# Minibinder edits against Toxin Doc

An arginine on a helix of Toxin Doc marked this binding site, with a lysine beside it and a nonpolar patch nearby. Another target helix contributed two adjacent glutamates and a run of valines and leucines. An 82-residue minibinder laid its first helix across this surface, supported by its N-terminal loop and third helix.

Target sequence: MKEPRWITPAVIHAMHEELLARFGGLSGVRDEGMLASALGSPKKSFAYKGSSLYEQAADYAVGIVKNHPFVDGNKRTGFMAAYVFLLANGKNFSTTEEAVVLQTLSLAAGEISGAEYALWLEDSCE

Starting binder: HKITIRSFYFIIKLLALIDRLRRSVAEYRASKSEKRKEELLAQIEETVNEILALIAGPSESNKRAIIKVVKKILAKLGEPNQ

Modelled complex:
């Protein structure tokens, strides 16, 4: 299995700053350890479990959306990380914008699990 | 529906508006100042109007689900902050 292109710390910070600059919110990292864990979790999942790209994308989303490494913008950044990861690895979303919002809110609220989010990502990509 | 740059604007804007709504409602519930509460209600109304304008597009079932999320947040305005 080919190793995916991972999101770097420089890229996640750039995403976060861009999203806050365009759409508002307070800047800053709330928990550097949680951010490092969010970036490392999909790599560990790949190395130890042979996880799919969709499970790895969901690991990014869970680590950011649910664990709140940033002061603000965790939902936006968490989805963007999952999306950019899938795009960088050759997968394109084919679903409605509203579905993306609802699934990300459901993940944040604990209404769906990371595994359920991964299945939805897989069903939503070409 | 393939996600495009314009689709990204919708997704990110809506997530940001919902977060702003949630924060404004929480601040309203925590505020002891009647003047600040009036300001927050105006901001809440504006945020709700922006959400409604943004979702005026194509899917009725997804619109309904987003409106339920908004209504759940607004319902907290009537709850005691304890």
């Amino acid at each position: 299995m080919k190793e995916p292109r991972w999101i770097t710390p420089a890229v996640i910070h750039a995403m976060h700053e861009e999203l806050l600059a365009r759409f508002g919110g307070l800047s800053g990292v709330r928990d550097e350890g949680m951010l490092a864990s969010a970036l490392g979790s999909p790599k560990k999942s790949f190395a130890y479990k042979g996880s799919s790209l969709y499970e790895q994308a969901a690991d990014y989303a869970v680590g950011i959306v649910k664990n709140h490494p940033f002061v603000d913008g965790n939902k936006r950044t968490g989805f963007m990380a999952a999306y950019v990861f899938l795009l960088a690895n050759g997968k394109n979303f084919s679903t409605t914008e509203e579905a993306v919002v609802l699934q990300t809110l459901s993940l944040a609220a604990g209404e769906i699990s990371g595994a359920e989010y991964a299945l939805w990502l897989e069903d939503s990509c070409e | 529906h393939k996600i495009t740059i314009r689709s990204f604007y919708f997704i990110i804007k809506l997530l940001a508006l919902i977060d702003r709504l949630r924060r404004s409602v929480a601040e309203y519930r925590a505020s002891k100042s009647e003047k600040r509460k009036e300001e927050l209600l105006a901001q809440i109304e504006e945020t709700v109007n922006e959400i409604l304008a943004l979702i005026a597009g194509p899917s009725e079932s997804n619109k309904r689900a987003i409106i339920k999320v908004v209504k759940k947040i607004l319902a907290k305005l009537g709850e005691p902050n304890q």

The structures and binding outcomes described here were all computed, not measured. Each step edited the baseline, meaning the best design up to that point.

## Step 1: I3L

I3L outperformed the starting design in silico and became the baseline. In the binder's N-terminal loop, Ile3 had touched the target's Tyr83 and Phe93, with a backbone hydrogen bond to the latter. Leu3 kept only the packing against Phe93, so local contacts did not explain the gain. A new salt bridge between binder Lys72 and target Glu111 may have contributed.

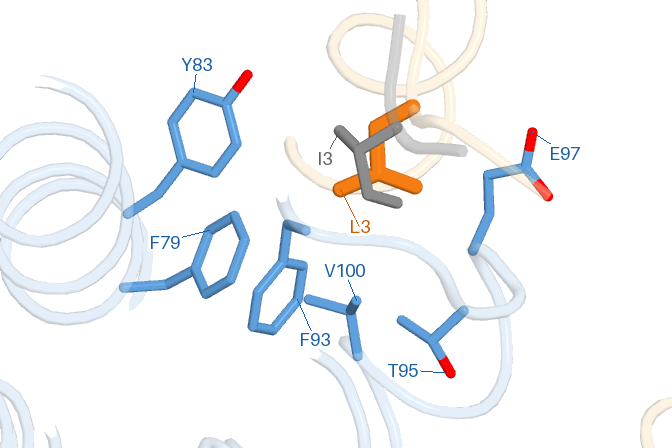
I3L is shown near target Tyr83, Phe93 and Val100, with the old side chain gray, the new one orange and target residues blue. These views use one predicted model apiece and draw its polar contacts as dashes; a bond that most other predictions lack is treated as absent in the text.

## Step 2: A16E

A16E left predicted binding essentially unchanged and was not kept. Ala16, in the binder's first helix, had rested against target Arg76. The glutamate formed no salt bridge with that arginine and only grazed target Phe23.

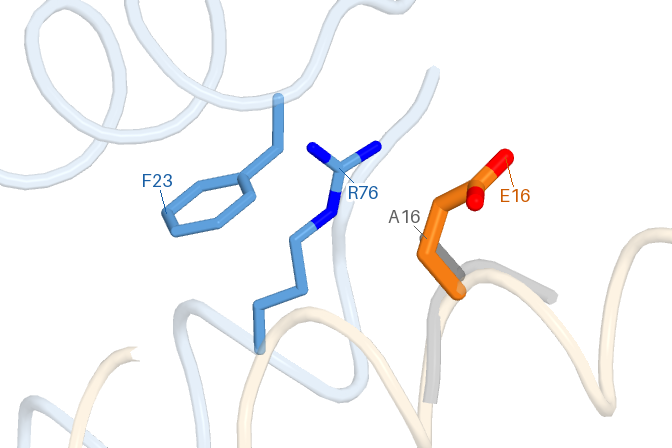
A16E is shown with target Phe23 and Arg76.

## Step 3: H1R

H1R was level with the baseline by the score, so the binder's N-terminal histidine stayed. Arginine preserved the backbone hydrogen bonds to target Ser94 and Thr95 and added a salt bridge to Glu97. An ion pair at a flexible chain end may have been worth little.

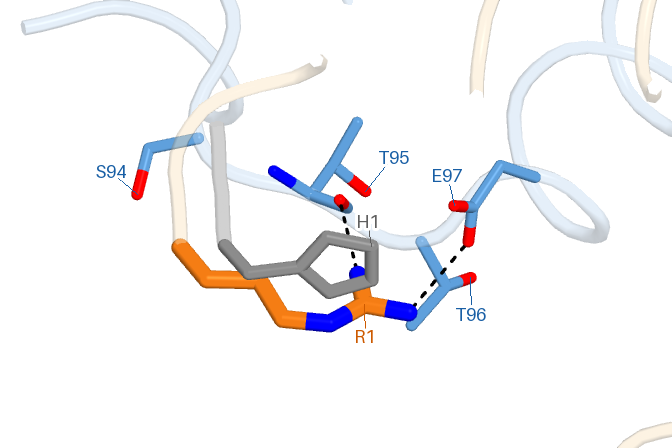
H1R appears beside target Ser94, Thr95 and Glu97.

## Step 4: P58K

P58K was predicted to boost binding greatly and was carried forward. Pro58, in a binder loop, had made no consistent contact with the target. Lysine formed salt bridges with both Glu97 and Glu98 of the target and lay against Glu98. Matching this acidic pair probably drove the gain, which came despite lost packing between binder Ile66 and target Leu102.

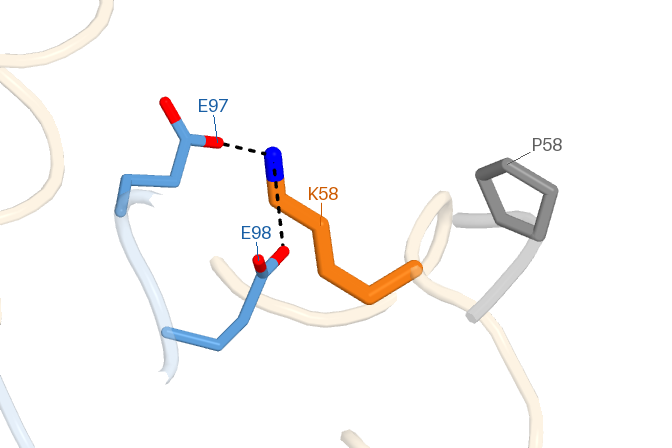
P58K is shown with target Glu97 and Glu98, the old binder superimposed on the new pose.

## Step 5: I12M

I12M was superior by the score and joined the baseline. From the binder's first helix, Ile12 had contacted target Leu19, Phe23, Arg76 and Met80. Methionine retained these and reached Phe79, suggesting that a longer, flexible chain fitted this mostly nonpolar patch better. Meanwhile, binder Ile11 lost contact with Phe79, and binder Lys13 with Phe23.

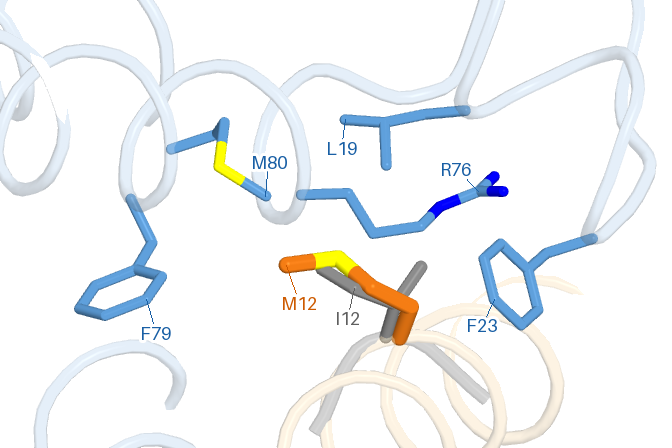
I12M is shown among target Leu19, Phe23, Arg76, Phe79 and Met80.

## Step 6: L15A

L15A sharply reduced predicted binding and was dropped. Leu15, midway along the binder's first helix, had nestled against target Lys75, Arg76 and Leu105. Alanine scarcely reached Arg76, and binder Val69 also lost contact with Leu105. Lysine and arginine have hydrocarbon stems, which leucine probably covered in a way that a methyl group could not.

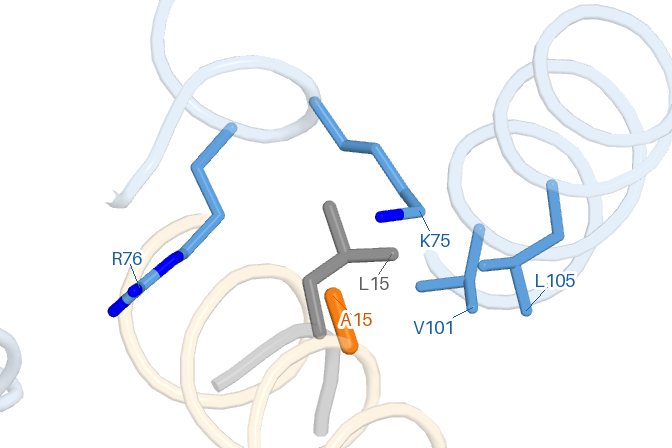
L15A appears with target Lys75, Arg76, Val101 and Leu105.

## Step 7: R22E

R22E improved predicted binding and was retained. Arg22, farther along the binder's first helix, had placed a positive charge near target Lys75. Glutamate formed a salt bridge with that lysine, apparently turning repulsion into attraction.

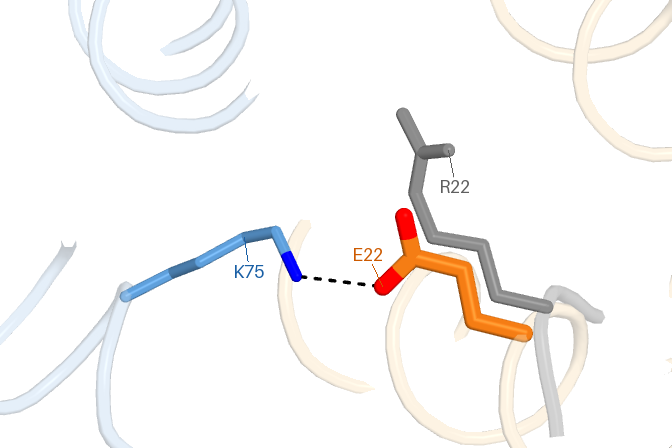
R22E is shown beside target Lys75.

## Step 8: F8M

F8M performed about as well as the baseline in silico and was not adopted. Early in the binder's first helix, phenylalanine and methionine both leaned on target Met80 and Tyr83. Nonpolar bulk seemed sufficient there, with or without a ring.

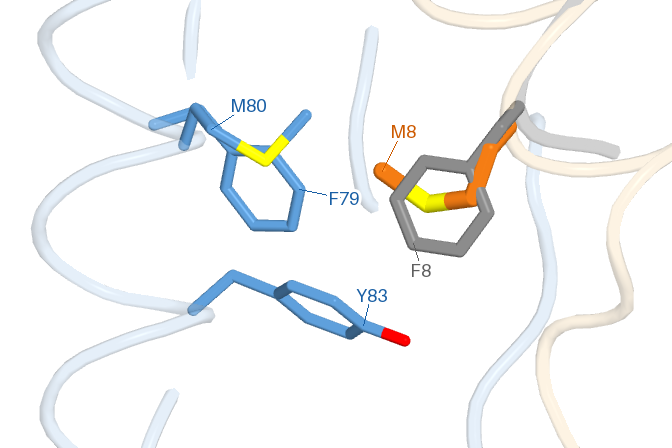
F8M is shown with target Phe79, Met80 and Tyr83.

## Step 9: I11N

I11N was far inferior by the score and was discarded. Ile11, in the binder's first helix, had sat against target Glu97, Val100 and Val101. Asparagine still touched Val100 and hydrogen-bonded to the backbone of the other two, but those bonds probably did not repay the cost of taking an amide out of water. Among other shifts, binder Ser7 lost its hydrogen bond to Glu97, and binder Phe8 its contact with target Tyr83.

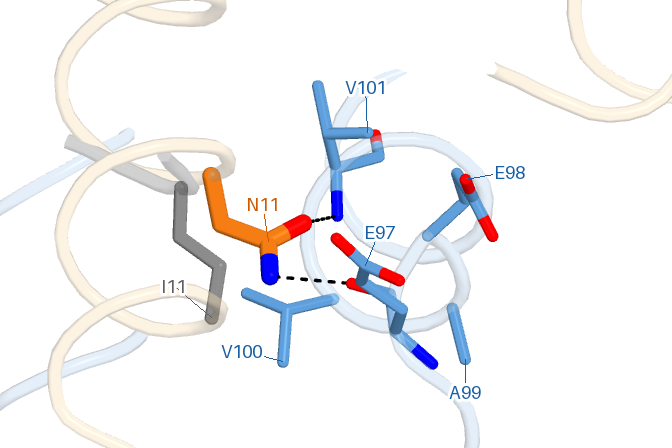
I11N appears alongside target Glu97, Val100 and Val101.

## Step 10: H1Q

H1Q was expected neither to help nor to hurt, and the baseline stood. Glutamine at the binder's N-terminus gave up packing against target Thr95 and Thr96 but held the backbone hydrogen bonds to Ser94 and Thr95. As with H1R, the side chain appeared to matter little.

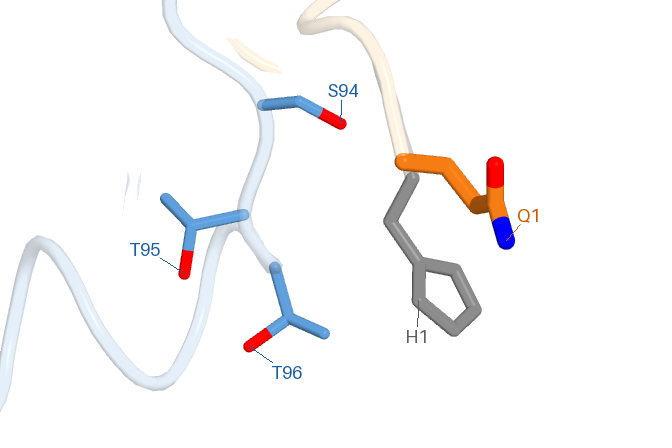
H1Q is shown with target Ser94, Thr95 and Thr96.

## Step 11: I66V

I66V underperformed the baseline in silico and was set aside. At this position in the binder's third helix, both side chains only brushed target Leu102. The interface contacts did not account for the loss.

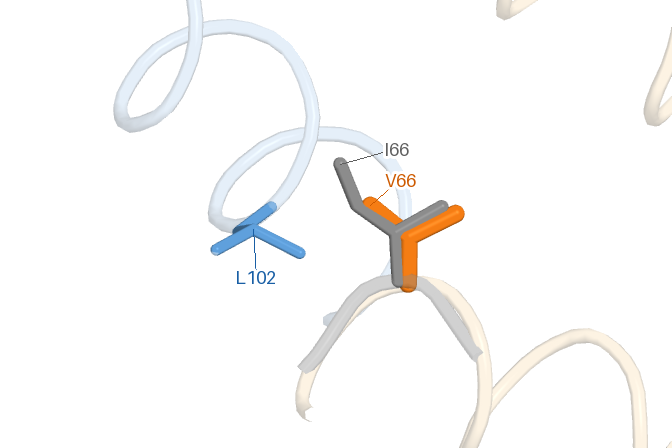
I66V is shown near target Leu102.

## Step 12: I11L

I11L was predicted to diminish binding, so isoleucine remained. Leucine kept the contacts with target Glu97, Val100 and Val101, adding Phe79 and a backbone hydrogen bond to Glu97. Elsewhere, binder Ile5 met target Glu18, Leu19 and Phe23, while binder His1 lost its hydrogen bonds to Ser94 and Thr95. The different branching may have shifted the binder at the expense of its N-terminal attachment.

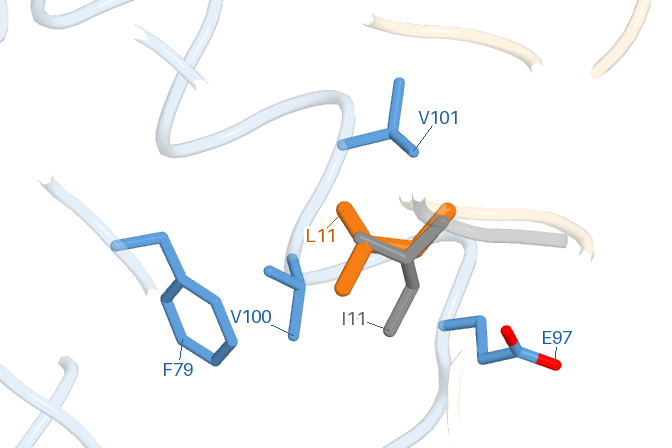
I11L appears among target Phe79, Glu97, Val100 and Val101.

## Step 13: I18M

With I18M, predicted binding was about the same, and the edit was not kept. Either side chain reached from the binder's first helix to target Leu105, and methionine's extra length found no new partner.

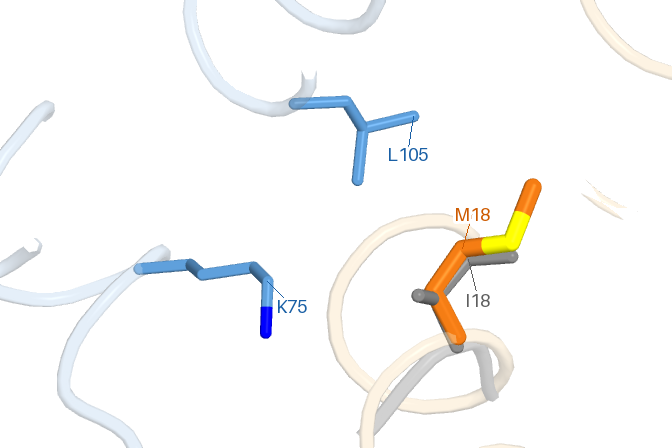
I18M is shown with target Lys75 and Leu105.

## Step 14: Y9F

Y9F roughly matched the baseline by the score and did not replace it. Both rings, on the binder's first helix, lay against target Phe23, suggesting that the tyrosine hydroxyl contributed little.

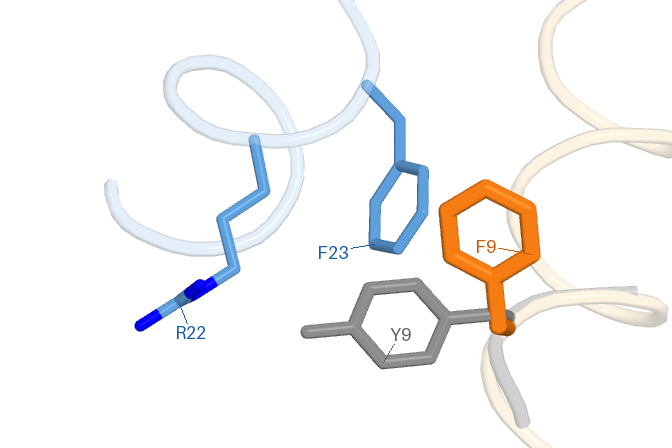
Y9F is shown beside target Arg22 and Phe23.

## Step 15: L15D

L15D was expected to hurt binding severely and was rejected. Aspartate formed salt bridges with target Lys75 and Arg76 but lost leucine's contact with Leu105, and binder Glu22 lost its own bridge to Lys75. The new ion pairs apparently could not substitute for nonpolar packing.

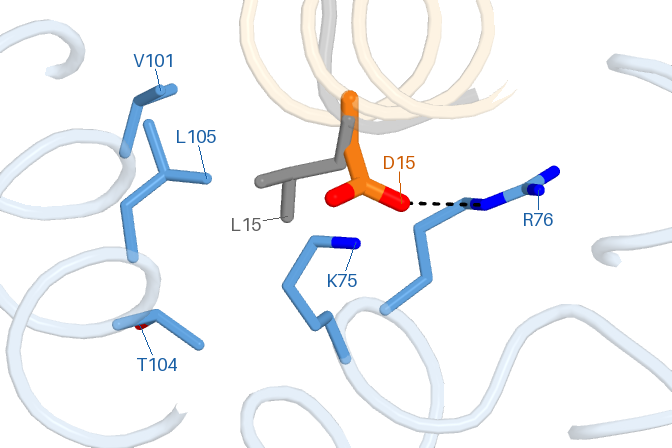
L15D appears with target Lys75, Arg76 and Leu105.

## Step 16: L15Q

L15Q underperformed by a wide margin in silico, leaving Leu15 in the binder. Glutamine touched target Arg76 but no longer Lys75 or Leu105. Together with alanine and aspartate, it suggested that this position needed both bulk and nonpolar character.

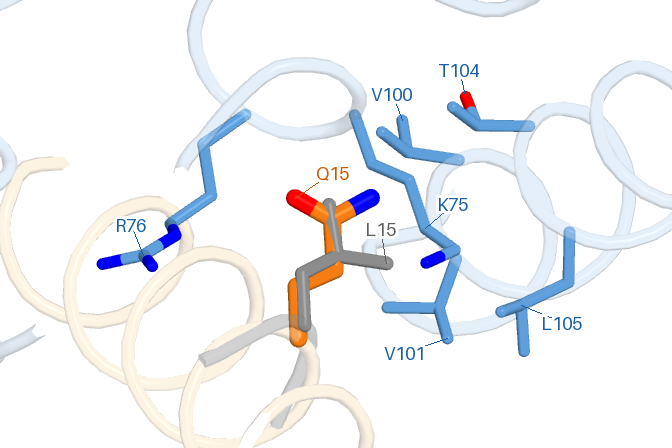
L15Q is shown among target Lys75, Arg76, Val101 and Leu105.

## Step 17: A16E

Repeated on the updated baseline, A16E again left predicted binding about unchanged and was not adopted. This time alanine and glutamate both contacted target Phe23 and Arg76, and still no salt bridge formed.

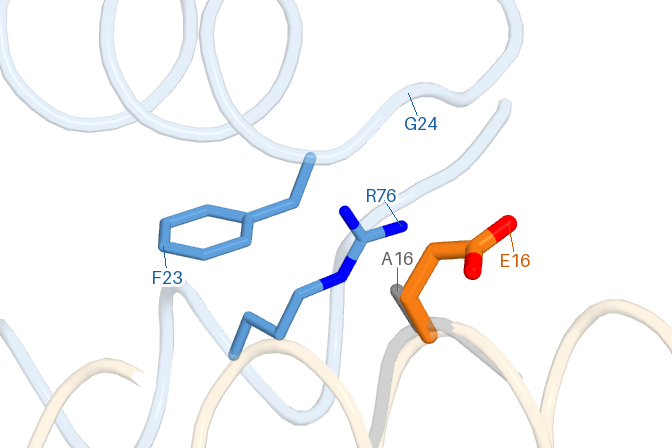
A16E is shown with target Phe23, Gly24 and Arg76.

## The design with I3L, I12M, R22E and P58K

The best design overall was the baseline reached at step 7. It far outperformed the starting design in silico, and its interface was predicted with confidence.

Final binder: HKLTIRSFYFIMKLLALIDRLERSVAEYRASKSEKRKEELLAQIEETVNEILALIAGKSESNKRAIIKVVKKILAKLGEPNQ

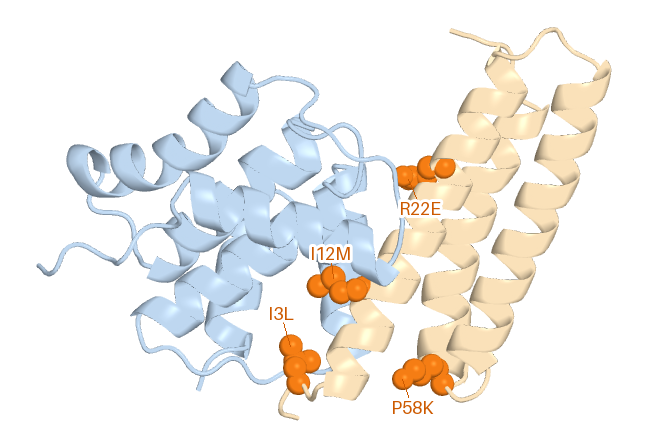
The whole final complex is shown with the target pale blue, the binder pale orange and the side chains that differ from the start as orange spheres.

## What Toxin Doc wanted from a binder

The predictions favored a nonpolar core on the binder's first helix: Ile11 against target Val100 and Val101, Met12 by target Leu19 and Phe23, and Leu15 across target Lys75, Arg76 and Leu105. The main things to avoid were polar residues at binder positions 11 and 15, even when they formed new bonds, and a small residue at 15. Leucine at 11 and valine at 66 also carried a predicted cost.

Around that core, the predictions favored complementary charges, with binder Lys58 facing target Glu97 and Glu98, and binder Glu22 facing target Lys75. Leucine was preferred at binder position 3, for unclear reasons. Binder positions 8, 9 and 18 tolerated the nonpolar alternatives tried, while added charge at 1 or 16 brought no predicted benefit.